Biochemist: The target is an FAD-binding domain-containing protein from Aspergillus oryzae: MVAPATHDEVAKVFHNWSPPIRDLIAKFPEKLMKWGIFDMADHPAPTYASGRVAILGDAAHASTPFLGAGGAMGIEDALAMASAMQIVRDAETSAATIPAALQAFSAVRLERSQWLVQSSREMGAIFQCRDPSAGSDGNRWRVEAEQRTKKIWEFDVDGMVEQIRLEFEQRMAKAAHHLKEFMSCPAE

The starting nanobody, numbered sequentially along its chain, is: EVQLQASGGGLVQAGGSLRLSCAASGRDLRFFATAWFRQAPGKEREFVTAIAGSKGRTSYTDSVKGRFTISRDNAKNTVYLEMNSLKPEDTAVYYCATPRYPNGPPSDYESDYYYWGQGTQVTVSS

A model of the two together, with the target as the first chain:
């Protein structure tokens, strides 16, 4: 994502630019950073949790910057994970407790975060006038941006936290049923 | 599979009342906004009202404020539209809809809704 760059590297890229621009570049510090723009839209993670391990933030759902909400998704992930860990803290300990909480986190976060990844890519195409539905119509660009921004900022965080709790309860109930089935079967 | 079943339409005299129902299967409406849209003959479909999933925040188009009330029964997984003081201009096919993703706002944009019921006819005679 971020890589070091050198003064010579930048000077080479701009060698055909006007003298005032080249003079400005000559004043750049010796050590620079360059930013890659990446997303996971083509290779979405199938899950954010396995066993006792989870991924969140950019590790799970890196997005382009065109909606400016990647950091906000990371903060939402942190709240979701904190809620899941509070549930673990309050639950009776078993081998299923942590995996169930992490799977609840993953189940609840997967669709929204991957929607943002895809939506951010789409907004980038719209800004660059490459989306056929919006073309170069500035009113349509504004409507697209307003609709997507509203979905980002008017998200029901309390609903998310409640959904995590219900997902956890369902998975713990399923684990308890599975254990009963196992204990009821003769050994073969 | 998500299915929405709209019902409760009919013929009513101006000033009368009707209650529409939108029953959902394959989706827990506690976590999804549900909206009513309507389409009068020869007109585009228009937003009427929506209720958010959690907390039940509501939104209404101006022409129905004070006359229509949206509500949800979580036990029946059903959203209701109570329509009072009906006017001939309320005549339309009424559709219920829900978005693809949970925990979003009660949007008035038709394009934010992914799953749609078949609709129920409301006719208000003068």
């Amino acid at each position: 994502m971020v890589a070091p760059a050198t003064h010579d590297e930048v000077a080479k890229v701009f060698h055909n630019w006007s003298p005032p621009i080249r003079d400005l570049i000559a004043k750049f510090p010796e050590k620079l950073m360059k930013w890659g723009i990446f997303d996971m839209a083509d290779h979405p993670a199938p899950t954010y949790a396995s066993g006792r391990v989870a991924i969140l933030g950019d590790a799970a759902h890196a997005s382009t910057p065109f909606l400016g909400a990647g950091g906000a998704m990371g903060i939402e992930d942190a709240l979701a994970m904190a809620s899941a860990m509070q549930i673990v803290r309050d639950a009776e300990t078993s081998a299923a407790t942590i995996p169930a909480a992490l799977q609840a986190f993953s189940a609840v976060r997967l669709e929204r975060s991957q929607w943002l990844v895809q939506s951010s890519r789409e907004m980038g195409a719209i800004f660059q006038c490459r989306d056929p539905s919006a073309g170069s119509d500035g009113n349509r660009w504004r409507v697209e941006a307003e609709q997507r921004t509203k979905k980002i900022w008017e998200f029901d965080v309390d609903g998310m936290v409640e959904q995590i709790r219900l997902e956890f309860e369902q998975r713990m109930a399923k684990a308890a049923h599975h254990l009963k089935e196992f204990m009821s079967c003769p050994a073969e | 599979e998500v299915q929405l079943q709209a019902s409760g339409g009919g013929l009513v005299q101006a000033g009368g009342s009707l209650r529409l129902s939108c029953a959902a299967s394959g989706r827990d409406l506690r976590f999804f906004a549900t909206a009513w849209f309507r389409q009068a003959p020869g007109k585009e479909r228009e937003f009427v009202t929506a209720i958010a999933g959690s907390k039940g925040r509501t939104s209404y188009t101006d022409s129905v404020k004070g006359r229509f009330t949206i509500s949800r029964d979580n036990a029946k997984n059903t959203v209701y539209l109570e329509m009072n003081s009906l006017k001939p201009e309320d005549t339309a096919v009424y559709y219920c809809a829900t978005p693809r993703y949970p925990n979003g706002p009660p949007s008035d944009y038709e394009s934010d809704y992914y799953y749609w019921g078949q609709g129920t006819q409301v006719t208000v005679s003068s």

Structural biologist: Every structure and binding outcome here is computed, and nothing is measured.

Biochemist: The first mutant carries Y101R, in the nanobody's CDR3. What happens?

Structural biologist: Predicted affinity decreases, so the starting design stays as the template. Y101 lies against the target's E111 and W115, whereas the mutant cannot be placed reliably. Arginine might seem a good partner for E111, but the target's R112 is also close, and a positive charge may be a poor replacement for a ring resting on tryptophan.

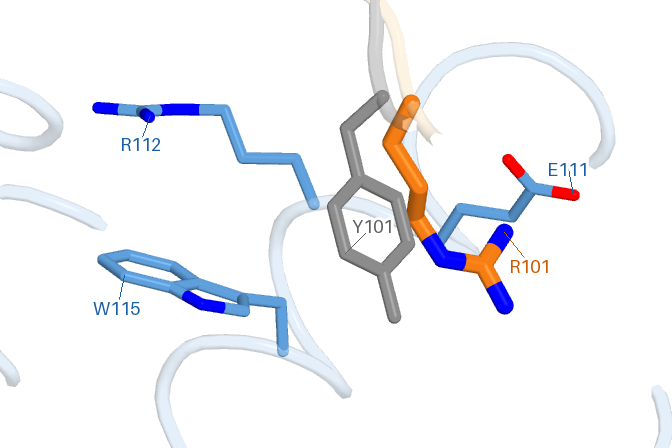
Y101R laid onto the earlier design's pose near target E111, R112 and W115, with the old side chain gray, the new one orange and target residues blue. Each close-up shows one of several predicted models, with close polar atoms joined by dashes; only those that persist from model to model count as bonds in the text.

Biochemist: What about R57G in CDR2, with Y101F, P102R and S111N in CDR3?

Structural biologist: That mutant is predicted to bind worse. In the template, R57 forms a salt bridge with target E154, which glycine cannot do. Y101 has the contacts just described, P102 grazes the target's F155 and Q163, and S111 grazes its Q147. The new binding arrangement is uncertain, and no single substitution can be blamed.

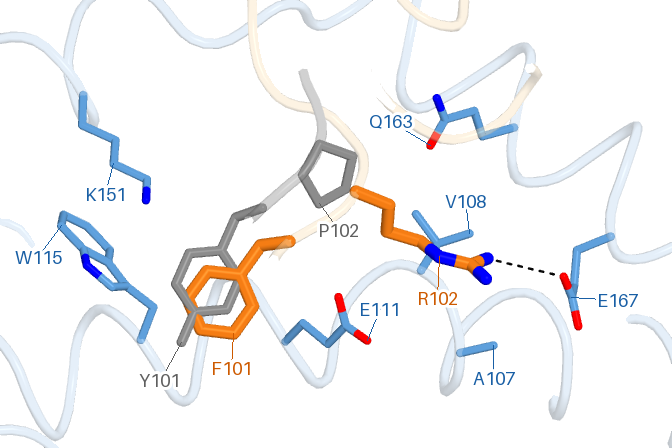
P102R and Y101F, with target residues including E111, W115 and Q163.

Biochemist: And N103G alone, in CDR3?

Structural biologist: It is predicted to be harmful. N103 rests against the target's F155, D156 and G159, hydrogen-bonds to Q163, and pairs its backbone with that of D156. Glycine removes the side chain and adds flexibility, which this template may tolerate poorly, though there is no dependable model of the mutant complex.

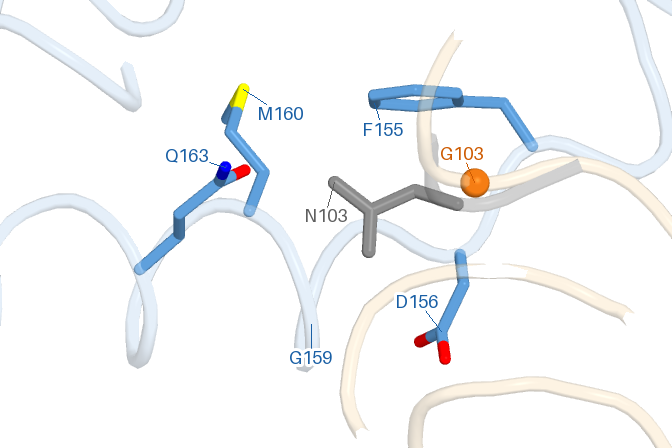
N103G laid onto the earlier design's pose, beside target F155, D156, G159 and Q163.

Biochemist: How do P102I, G104K, Y109F and D112E fare together, all in CDR3?

Structural biologist: The modelled interaction gets weaker. Beforehand, P102 makes only its glancing contacts, G104 brushes target E154, Y109 leans on target Q147, and D112 forms a salt bridge with target K151. Afterwards, no clear placement emerges. Replacing both a proline and a glycine could reshape the loop, but the four effects cannot be separated.

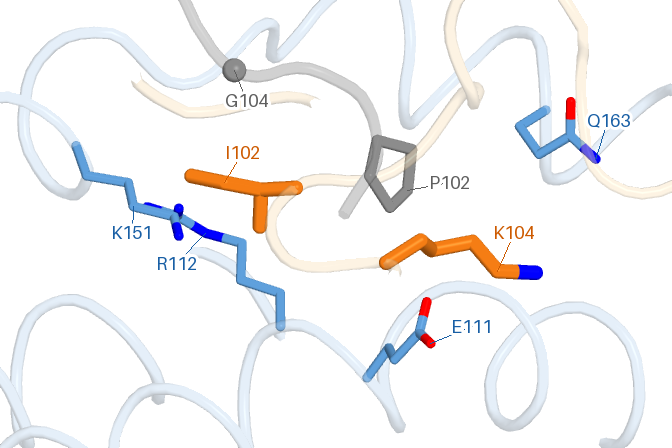
P102I and G104K, with target E111, R112, K151 and Q163.

Biochemist: Back at position 103, what does N103K do?

Structural biologist: Predicted affinity is lower. Lysine's contacts cannot be assigned with confidence. Asparagine sits close against the target's F155, D156 and G159, so a long, charged side chain may be hard to accommodate, even beside an aspartate.

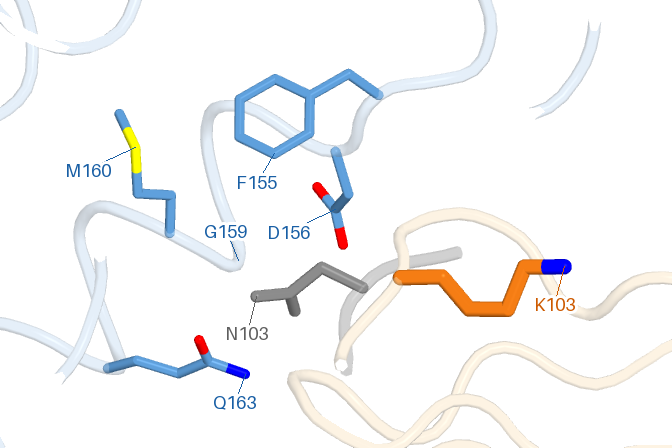
N103K, with target F155, D156, G159, M160 and Q163.

Biochemist: What about A33L, in CDR1?

Structural biologist: This mutant is predicted to bind better and becomes the template. Neither alanine nor leucine makes a consistent target contact, and the salt bridge from nanobody R57 to target E154 even drops out, so the contacts do not explain the gain. Leucine might support the nanobody's own loops, but that is conjecture.

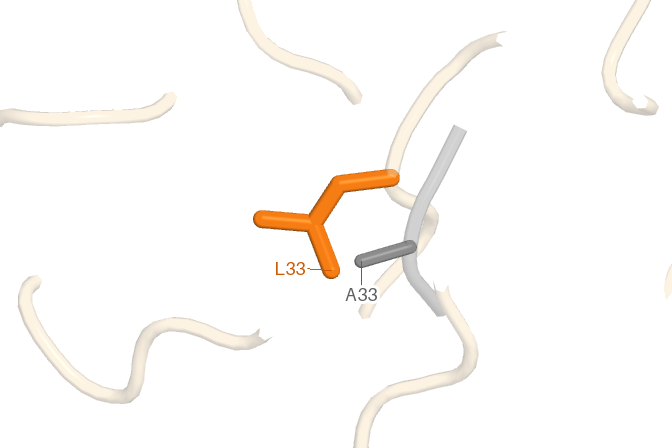
A33L, with no target residue close enough to be drawn.

Biochemist: And F31L, in the same loop?

Structural biologist: Predicted affinity decreases sharply. F31 lies across the target's G159, E162, Q163 and L166, all on one helix, while the leucine mutant finds no convincing placement. A glycine leaves room on a helix surface for a flat ring to lie close. Leucine is also hydrophobic, but its smaller, branched side chain probably covers that patch less well.

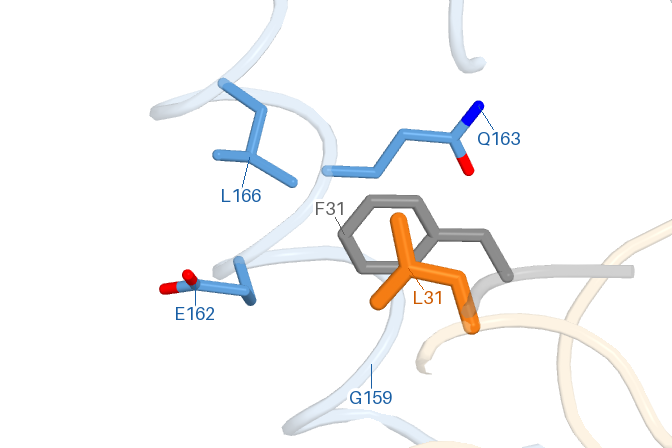
F31L, with target G159, E162, Q163 and L166.

Biochemist: What does Y101M do in CDR3?

Structural biologist: Predicted affinity is higher, and this becomes the template. By now Y101 touches the target's E111, R112, W115 and K151, and methionine keeps all but E111. Its flexible, uncharged side chain may settle more comfortably against the tryptophan and the hydrocarbon stems of the two basic residues. Arginine is flexible too, but would bring a positive charge between them.

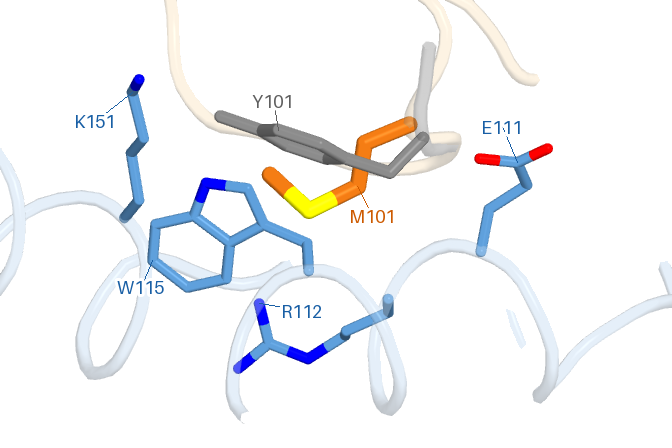
Y101M, with target E111, R112, W115 and K151.

Biochemist: Next is D28T in CDR1, with P99D, R100K and N103G in CDR3. How does that compare?

Structural biologist: The modelled interaction gets stronger, and all four are carried into the template. D99 forms a salt bridge with target K151, where proline had no steady contact. K100 still lies against target E111 but lacks arginine's salt bridge to it, and T28 gives up a faint contact with target L166. G103 keeps only the backbone hydrogen bond to target D156.

Biochemist: Yet N103G alone is predicted to be harmful.

Structural biologist: In the starting design, yes. Here the other substitutions, including those inherited, may offset its cost or change what the loop needs. The new salt bridge is a plausible contributor, but no mutant isolates it.

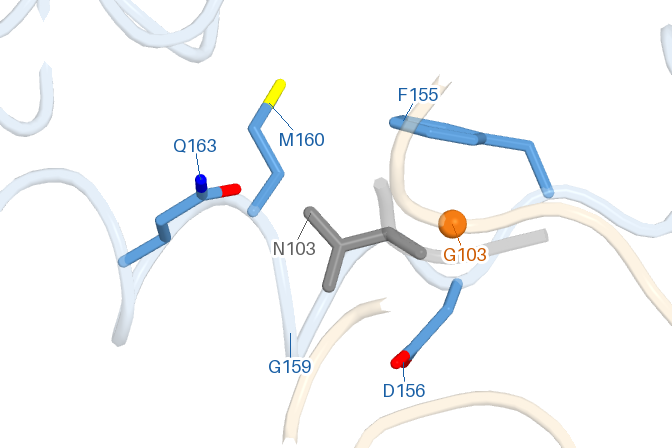
N103G, with target F155, D156, G159, M160 and Q163.

Biochemist: What about K55R, in CDR2?

Structural biologist: Predicted affinity is essentially unchanged, and the template keeps lysine. K55 forms a salt bridge with target D158, whereas arginine only skims D156 and D158. That particular bridge seems dispensable, at least while a positive charge remains near these acids.

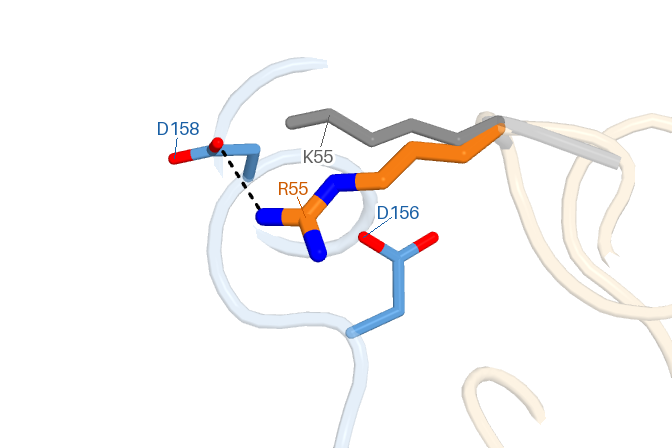
K55R, with target D156 and D158.

Biochemist: And F32Y, in CDR1?

Structural biologist: It is predicted to be harmless but brings no gain, so it is not adopted. Phenylalanine just reaches target Q163, and tyrosine makes a hydrogen bond to it. A new hydrogen bond often replaces one to water, which may be why this adds so little.

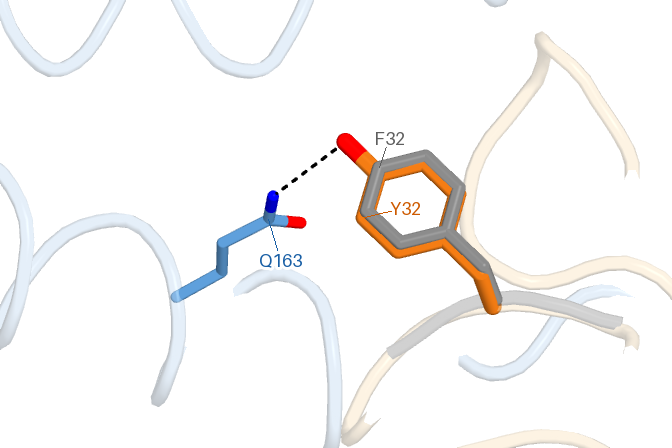
F32Y, with target Q163.

Biochemist: How about R30K, G53H, K100N and Y109S, spread over all three CDRs?

Structural biologist: That mutant is predicted to bind much worse. In the template, R30 forms a salt bridge with target E162, G53 sits just within reach of target D156, and K100 and Y109 lean on the target's E111 and Q147. The mutant has no trustworthy arrangement on the target. Histidine could crowd D156, and the shorter side chains could lose contact, but the cause is unresolved.

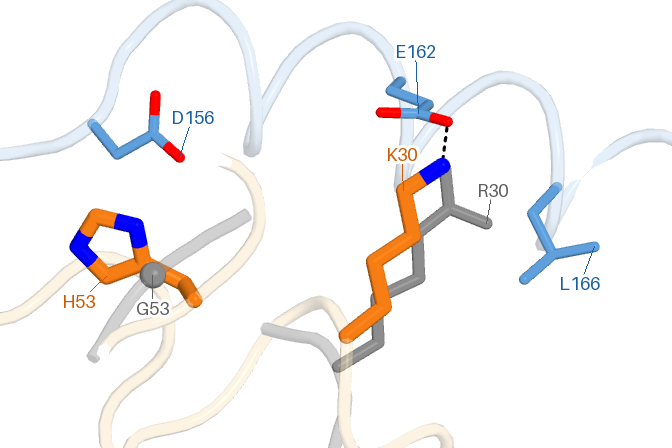
R30K and G53H, with target D156, E162 and L166.

Biochemist: What happens with G103V, in CDR3?

Structural biologist: The modelled interaction gets much weaker. Valine keeps the backbone hydrogen bond to target D156 and adds packing on F155 and G159, while nanobody M101 gains contact with target E111. The contacts therefore do not explain the loss. Asparagine fits here in earlier templates, so the trouble may be valine's branching next to the backbone, which could strain the loop.

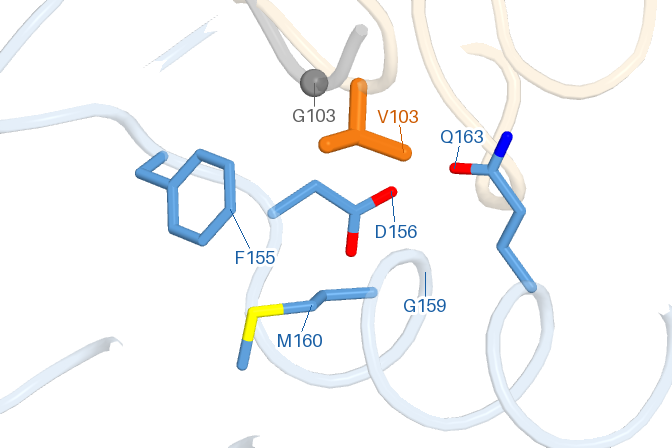
G103V, with target F155, D156, G159, M160 and Q163.

Biochemist: And P105V, further along that loop?

Structural biologist: Predicted affinity is lower. Proline nestles against the target's K150, K151 and E154, and valine loses K151. Nanobody M101 picks up target E111, but three other links go: R57's salt bridge to target E154, and the backbone hydrogen bonds from G103 to target D156 and P106 to target K150. Proline's rigid ring probably holds the loop in register.

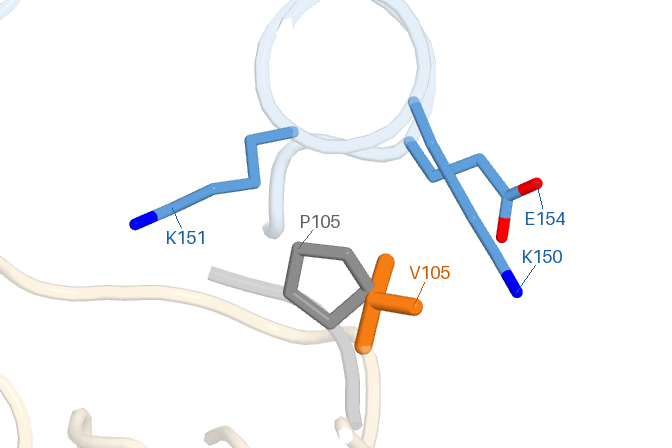
P105V, with target K150, K151 and E154.

Biochemist: What does Y109K do, also in CDR3?

Structural biologist: It is predicted to bind about as well, and the template stays. Lysine rests on target Q147 as tyrosine does. Nanobody P106 loses its hydrogen bond to target K150, and D112 its packing on target K151, without evident cost. An aromatic ring seems unnecessary here.

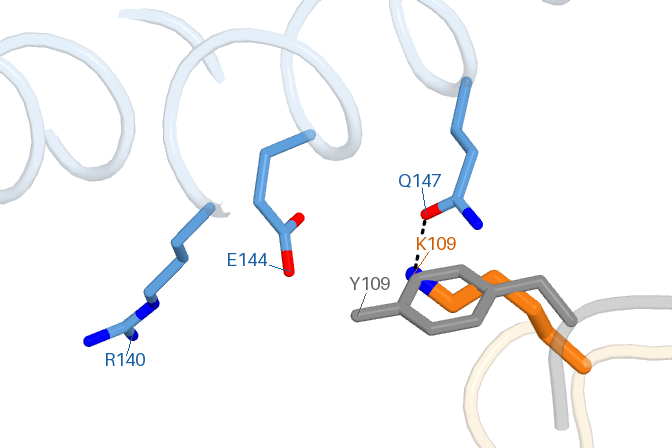
Y109K, with target R140, E144 and Q147.

Biochemist: And Y109F?

Structural biologist: Predicted affinity holds steady, so tyrosine is retained. Phenylalanine keeps the contact with target Q147 and adds V143. The hydroxyl appears to matter little, which suggests, without proving it, that Y109F is not what hurts the earlier mutant containing it.

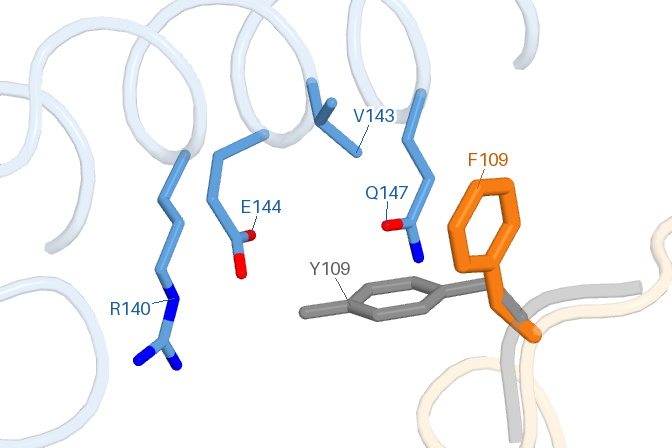
Y109F, with target R140, V143, E144 and Q147.

Biochemist: What about P105W?

Structural biologist: It is predicted to be very harmful. Of proline's target partners, K150, K151 and E154, tryptophan keeps only E154. As with valine, nanobody M101 gains target E111, while the R57 salt bridge and the G103 and P106 hydrogen bonds disappear. Both substitutions remove proline's constraint, and tryptophan's bulk probably displaces the loop further.

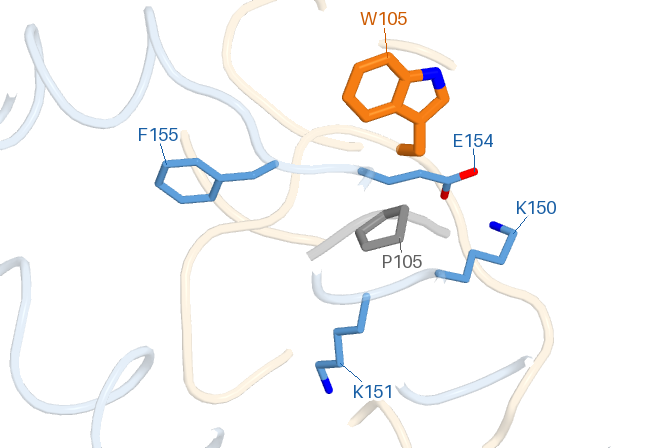
P105W, with target K150, K151, E154 and F155.

Biochemist: Which design comes out best overall?

Structural biologist: The template carrying D28T, A33L, P99D, R100K, Y101M and N103G. It is predicted to bind far better than the start, with moderate confidence in the modelled interface.

Its sequence is: EVQLQASGGGLVQAGGSLRLSCAASGRTLRFFLTAWFRQAPGKEREFVTAIAGSKGRTSYTDSVKGRFTISRDNAKNTVYLEMNSLKPEDTAVYYCATDKMPGGPPSDYESDYYYWGQGTQVTVSS

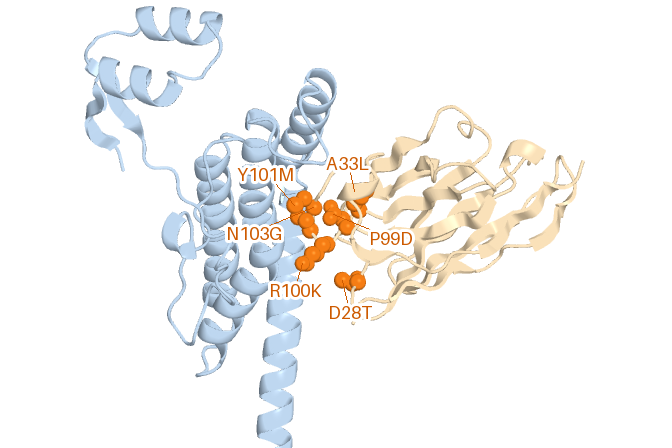
The whole final complex, with the target pale blue, the nanobody pale orange and side chains that differ from the start as orange spheres.

Biochemist: So what does this target want from a binder?

Structural biologist: The predictions favor phenylalanine at nanobody position 31, lying on the target helix from G159 to L166, and flexible, uncharged methionine at 101, against target R112, W115 and K151. They favor proline at 105 and, in the final context, glycine at 103, whose backbone pairs with target D156. Leucine at 33 helps without consistently touching the target.

Complementary charges accompany these contacts. Nanobody R30, K55 and R57 meet the target's E162, D158 and E154, while D99 and D112 meet its K151, though no one bridge is shown to be essential. There is latitude for arginine at nanobody position 55, tyrosine at 32, and lysine or phenylalanine at 109.

The predictions argue against trading the ring at 31 for leucine, putting arginine at 101, placing lysine or valine at 103, or replacing proline 105 with valine or tryptophan. They appear to reward a well-fitting CDR3 shape more than extra contacts.